User: The target is the Lon proteolytic domain of Lon protease 2 from Myxococcus xanthus.

Target sequence: TEVPGVATGLAWTAAGGDLLFIEATKMAGKGGMTLTGQLGDVMKESATAALSYLRSKAEQLGISPNFLEKTDLHLHFPAGSIPKDGPSAGVTILTALTSLLTGIRVRHDTAMTGEATLRGLVLPVGGIKEKVLAAHRAGIKRVILPERCRKDLIDVPDQARNELEFIFVTHMDDVLKAALET

Starting minibinder: HELNDEELVKLYYEYWPKFEKLAEENGVDISDYESEMKAAIRVVVRDAWNGDSLDEVMEIPDEILDTIEISEKDRKILRKIFKRLYRAVRRESQ

A model of the two together, with the target as the first chain:
């Protein structure tokens, strides 16, 4: 969040909810993308889908449509040696990549969760109570959630529910508007 | 009993091959929108496992189907497959 390309996601594991940081960087190359952080196949597919969406919308996002001709990308999920998989970081991956490629930082007070499709839809995910509690414990102020997860806030204790701003979205455009600094 | 991402991935891998097989058996080629079908299956298995009604669960697959290039015949076949898999997940979840 202090530099472009860093976004804060939310994960839910057997140990409970936690923040999931995603770091994107770029270097000279021929359009490759390297993924590190012990990722499973669904997460790798989410990263590929996020890149494909970004390429399809590059001009609308203010990014050169041929940005990969001389550029490689690297996505890193730094939360140690814990294997990570699943679709719920899709919005976070796309936000980190868009932040990197536009040069616009992601807000440091904002976390997000949701599955992103090739068309930019934001689909519901599980673990909302645990994810919101993790964001609250970590001092996050704003949480971006899929619209269809609104009903899951009933399970969140009043303190966390009242102390956080919730932004419900159906589309990645709204994720980016809420997450990127203006 | 809500699924976390690790549990969802396990259930998804159980049901995705069943979706592929049923589509093939019914003559539907999904190669042009396979990613969309995978996303739809993840929603179906999670929400069916969590006990959502069939009508609620079908809202997202129907929205996805509305956005792809697909014949009405193939759309109807895929919808029946989604409903069949919803019921299978409901049985497994109980």
């Amino acid at each position: 969040t202090e530099v472009p390309g860093v976004a804060t996601g939310l994960a839910w594991t057997a140990a409970g909810g936690d923040l999931l940081f995603i770091e994107a960087t770029k270097m000279a190359g021929k359009g490759g993308m390297t993924l590190t952080g012990q990722l499973g196949d669904v997460m790798k597919e989410s990263a590929t889908a996020a890149l494909s969406y970004l390429r399809s919308k590059a001009e609308q996002l203010g990014i050169s449509p041929n940005f990969l001709e001389k550029t490689d990308l690297h996505l890193h999920f730094p939360a140690g040696s814990i294997p990570k998989d699943g679709p719920s970081a899709g919005v976070t991956i796309l936000t980190a990549l868009t932040s990197l490629l536009t040069g616009i930082r992601v807000r440091h007070d904002t976390a997000m969760t949701g599955e992103a499709t090739l068309r930019g839809l934001v689909l519901p995910v599980g673990g909302i109570k645990e994810k919101v509690l993790a964001a609250h414990r970590a001092g996050i102020k704003r949480v971006i959630l899929p619209e269809r997860c609104r009903k899951d806030l009933i399970d969140v204790p009043d303190q966390a529910r009242n102390e956080l701003e919730f932004i419900f979205v159906t589309h990645m455009d709204d994720v980016l508007k809420a997450a990127l600094e203006t | 009993h809500e699924l976390n991402d690790e549990e969802l991935v396990k259930l998804y891998y159980e049901y995705w091959p069943k979706f592929e097989k049923l589509a093939e058996e019914n003559g539907v080629d999904i190669s042009d929108y396979e990613s969309e079908m995978k996303a739809a299956i993840r929603v179906v298995v999670r929400d069916a496992w969590n006990g959502d009604s069939l009508d609620e669960v079908m809202e997202i697959p129907d929205e996805i189907l509305d956005t792809i290039e697909i014949s009405e015949k193939d759309r109807k076949i895929l919808r029946k497959i989604f409903k069949r898999l919803y019921r299978a997940v409901r049985r497994e979840s109980q």

The structures and changes in binding discussed here are all computed, with nothing measured in a lab. What happens with the binder mutations A39Q, V43Y and R46A?

Reply: They are predicted to be tolerated, with no gain, so the start remains the baseline. On helix 2, Q39 and Y43 both hydrogen-bond to target E115, and to the backbones of target A116 and P124, respectively. A46 gives up the arginine's contacts with target P124 and V125, so gains and losses may cancel.

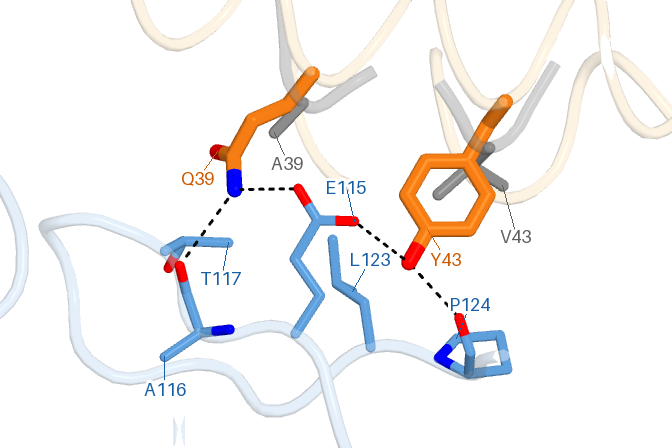
A39Q and V43Y near target E115, A116 and P124, with old side chains gray, new ones orange and target residues blue. Throughout, dashed lines are the polar contacts of just the one model drawn; the text goes by what most predictions agree on, which may be fewer bonds.

User: What about D5E?

Reply: Predicted binding is about the same, and the baseline stays. On helix 1, the longer glutamate keeps the contacts with target G86 and S88, and also reaches P87 and the S88 backbone. Binder E2, however, loses touch with target G126 and G127.

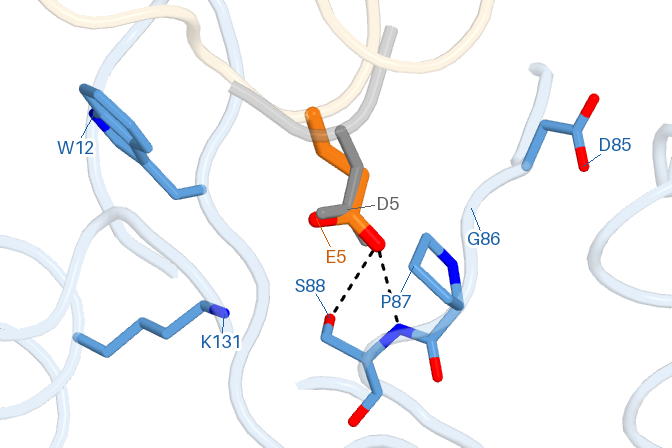
D5E beside target G86, P87 and S88.

User: And D5E together with Y33I and A88E?

Reply: This design is slightly more likely to bind, by the model, and becomes the baseline. E5 again adds contacts with target P87 and the S88 backbone. Binder positions 33, in a loop, and 88, on helix 4, have no steady target contact before or after. Since D5E alone is neutral, its contacts do not fully explain the gain.

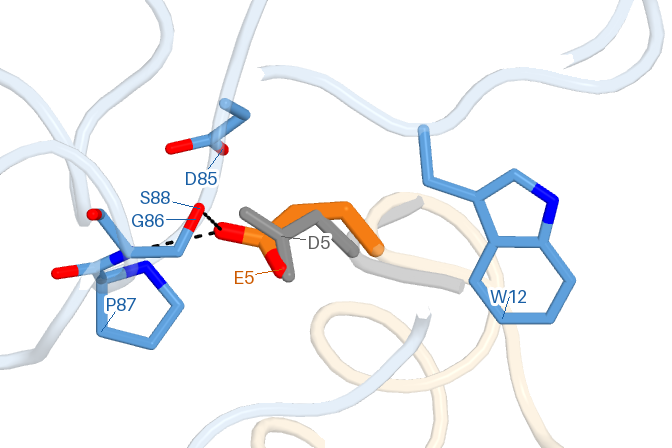
D5E with target W12 and D85 through S88.

User: How does E36D fare?

Reply: It is predicted to be slightly damaging and is dropped. The shorter acid on helix 2 keeps the salt bridge to target R119. Elsewhere, some contacts form, but binder E5, V9 and V43 lose their packing against target P87, V42 and L123, respectively, which may account for the dip.

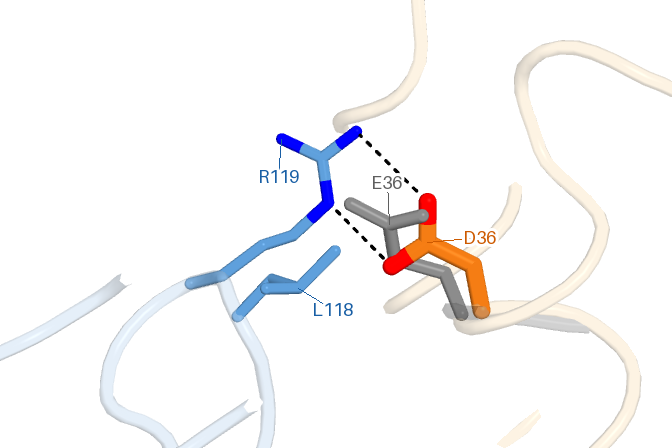
E36D beside target L118 and R119.

User: What if E36D comes with D55E and I68V?

Reply: The model finds the combination about as likely to bind, so the baseline holds. D36 rests against target R119 and keeps the salt bridge. Binder position 55, on helix 3, makes no lasting target contact, while loop position 68 only grazes R119 with either side chain.

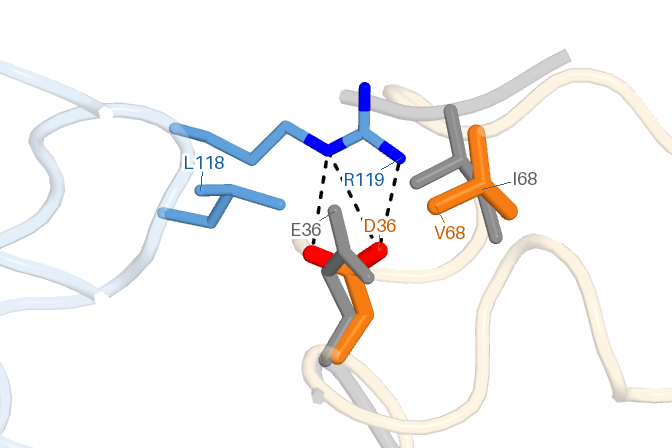
E36D and I68V near target L118 and R119.

User: And E36D with V57T and K76E?

Reply: These mutations are predicted to be neutral and are not kept. D36 still pairs with target R119, suggesting that either acid can reach it. Binder positions 57 and 76, on helices 3 and 4, do not steadily engage the target in either form.

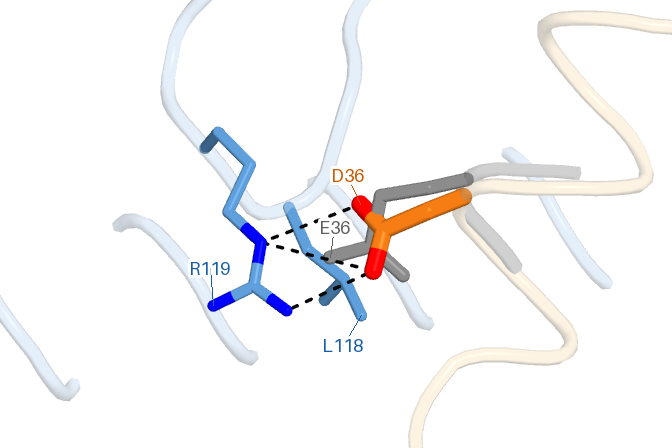
E36D with target L118 and R119.

User: What do S35K, I60V and E63I do?

Reply: The design is expected to be a weaker binder, so it is set aside. K35 touches target L118 as serine does. On helix 3, V60 keeps target P124 but loses R148, and I63 keeps target L121 but cannot form the glutamate's salt bridge to R148. Binder E36 also loses its bridge to target R119. Losing these charge pairs is a plausible cause, though no mutation is isolated.

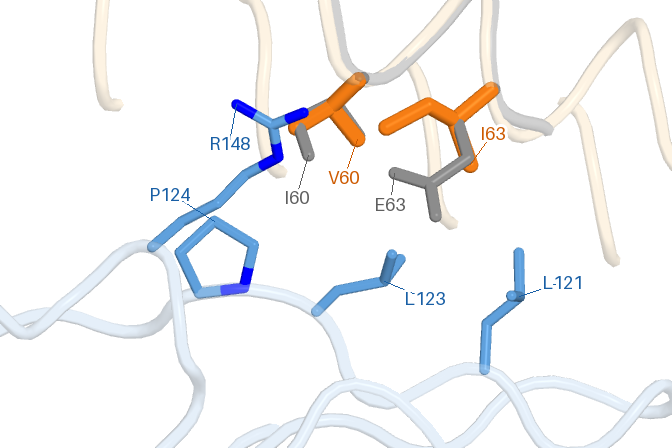
I60V and E63I near target L121, P124 and R148.

User: What about Y13K?

Reply: It is predicted to be slightly advantageous and joins the baseline. On helix 1, tyrosine lies against target V42, whereas lysine forms a salt bridge with neighboring D41. A flexible, positive side chain probably suits this acidic spot a little better than an aromatic ring.

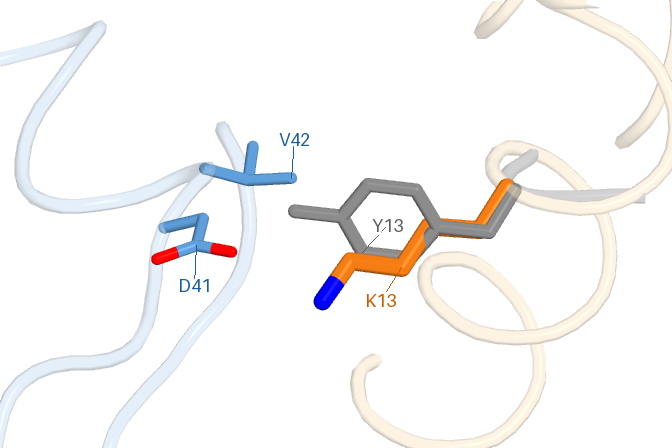
Y13K beside target D41 and V42.

User: How does K38H compare?

Reply: By the model, this design is less likely to bind, so K38 stays. The lysine reaches from helix 2 to form a salt bridge with target E45. Histidine, shorter and mostly uncharged, finds no steady partner. Binder V43 and I64 also lose their packing on target L123, which may add to the cost.

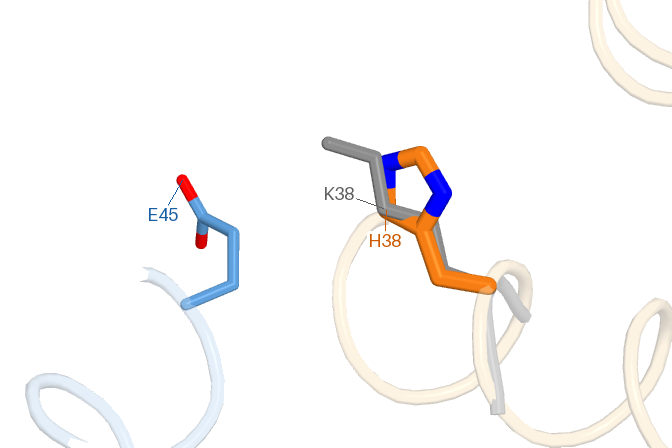
K38H near target E45.

User: What happens with E5N?

Reply: The mutation is predicted to be damaging, and the baseline keeps E5. Asparagine hydrogen-bonds to the backbones of target W12 and D85, but gives up the packing on G86 and P87 and the hydrogen bonds to S88. Aspartate is similar in size and does reach S88, so the missing carboxylate probably matters more than length.

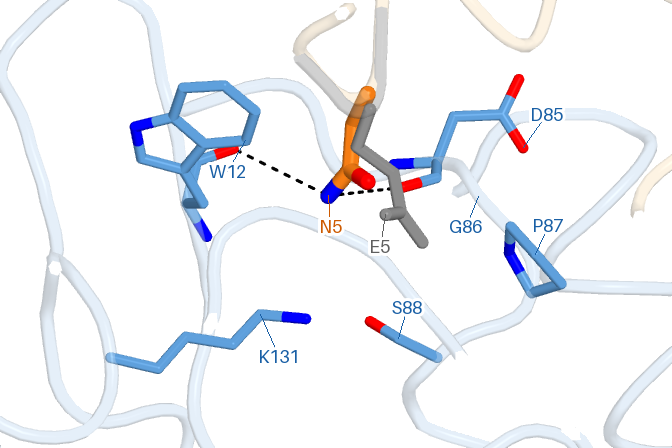
E5N among target W12, D85, P87 and S88.

User: What about N4T, D52E and I60V?

Reply: This design is expected to be a stronger binder and becomes the baseline. In a binder loop, E52 forms a salt bridge with target K151, where the shorter aspartate has no steady contact. T4 preserves the packing on target W12, and V60 that on target P124 and R148. The new bridge is a possible explanation, but the gain belongs to the mutations as a group.

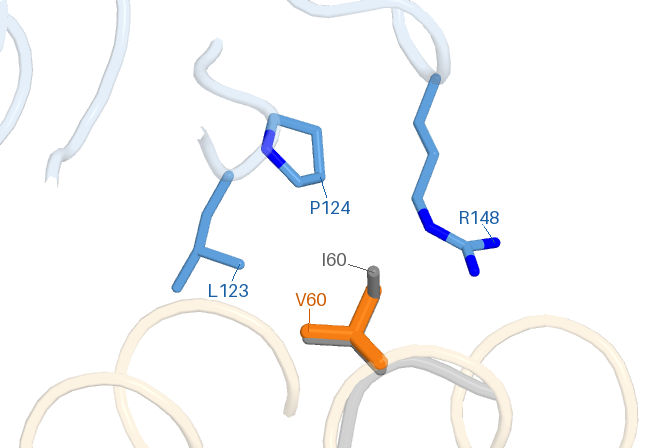
I60V near target L123, P124 and R148.

User: And E24K, N26E and R46N?

Reply: Together they are predicted to be tolerated without benefit, leaving the baseline unchanged. Binder positions 24 and 26, on helix 1, stay out of the interface. N46 loses the arginine's hydrogen bond to the target P124 backbone and its packing on V125, so those contacts appear dispensable in this combination.

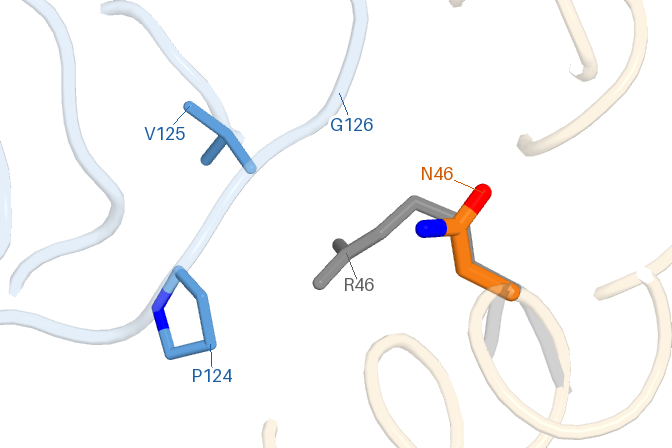
R46N near target P124, V125 and G126.

User: What do E2R, E5D and E92R do?

Reply: Expected binding hardly moves, and none is carried forward. R2 stays against target W12 and trades a hydrogen bond to the G127 backbone for a salt bridge with target E130. D5 still bonds to target S88 but loses its backbone and P87. Binder position 92, on helix 4, has no steady partner either way. The exchanges may balance out.

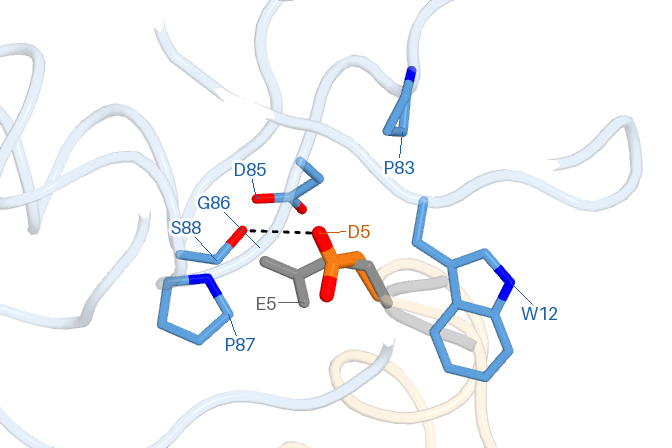
E5D beside target G86, P87 and S88.

User: What if T4N restores the original residue?

Reply: The reversal is predicted to be neutral, so T4 stays. Both small polar side chains lie against target W12 from the binder's opening loop. This suggests that N4T contributes little to the gain it shares with D52E and I60V.

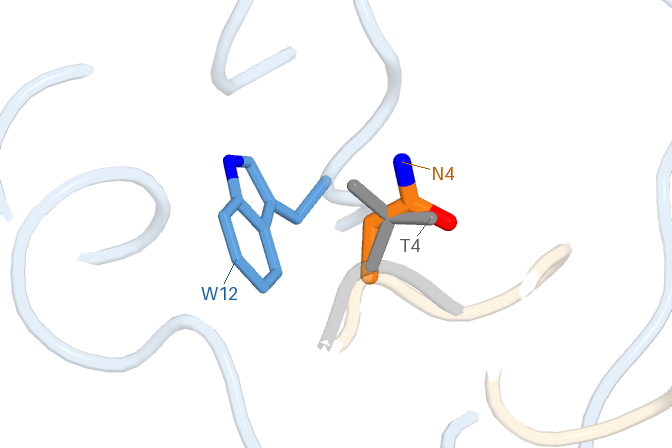
T4N beside target W12.

User: How does E36D fare on this baseline?

Reply: Here the model rates it as tolerated, with no advantage, and E36 remains. Aspartate keeps the salt bridge to target R119 and also packs against it. The packing losses at binder positions 5, 9 and 43 do not recur, which may be why the slight penalty is absent.

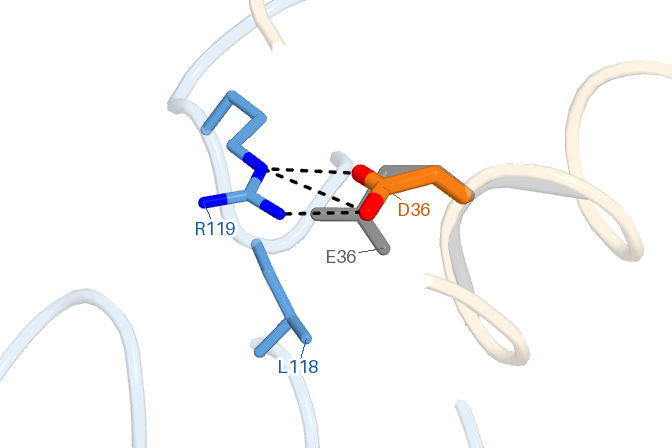
E36D next to target L118 and R119.

User: And E6D?

Reply: The design is expected to bind about as well, so the baseline stands. Neither acid at this helix 1 position makes steady contact with the target, and the charge is unchanged.

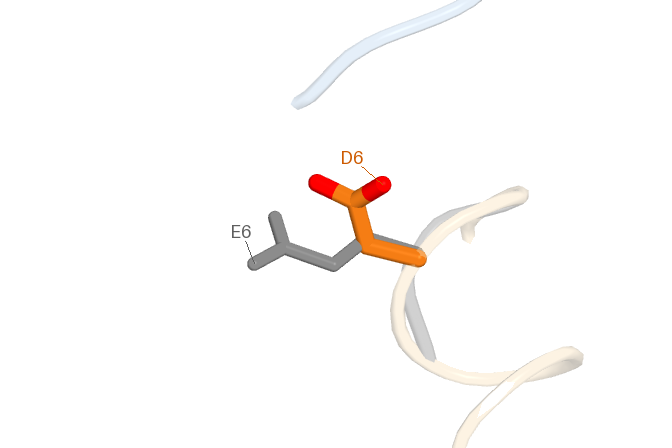
E6D, with no target residue close enough to be drawn.

User: Which design is best overall, and what does this target want from a binder?

Reply: The best carries N4T, D5E, Y13K, Y33I, D52E, I60V and A88E. It is far more likely to bind than the start, by the model, and its interface is predicted with confidence.

Final sequence: HELTEEELVKLYKEYWPKFEKLAEENGVDISDIESEMKAAIRVVVRDAWNGESLDEVMEVPDEILDTIEISEKDRKILRKIFKRLYREVRRESQ

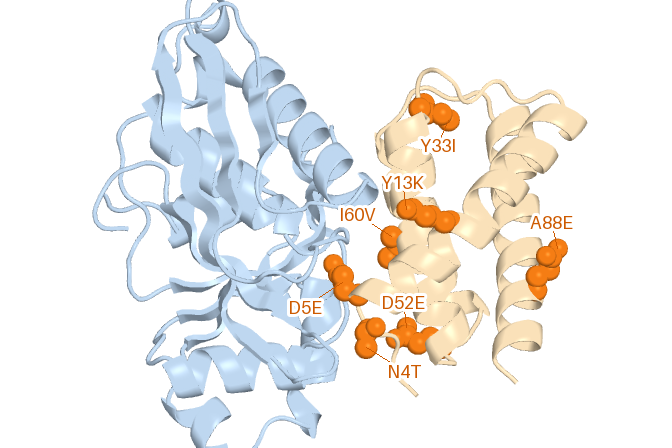
The whole final complex, with the target pale blue, the binder pale orange and side chains that differ from the start as orange spheres.

The predictions favor nonpolar packing combined with complementary charges. Binder L8, V9 and Y12 cover target P87 and V42, while binder V43, V60 and I64 cover target L123 and P124. Binder position 5 favors an acid that hydrogen-bonds to target S88, and position 4 accepts threonine or asparagine against target W12.

Long, positive side chains at binder positions 13, 38 and 42 pair with target D41, E45 and E115, respectively. Acids suit the target's basic residues: binder E36 meets R119, binder E52 meets K151, and binder E59 and E63 meet R148.

The predictions disfavor asparagine at binder position 5, histidine at 38, and the combination of S35K, I60V and E63I. Each removes a charged side chain that has a partner on the target, although binder R46 can be replaced without apparent cost in the combinations tried.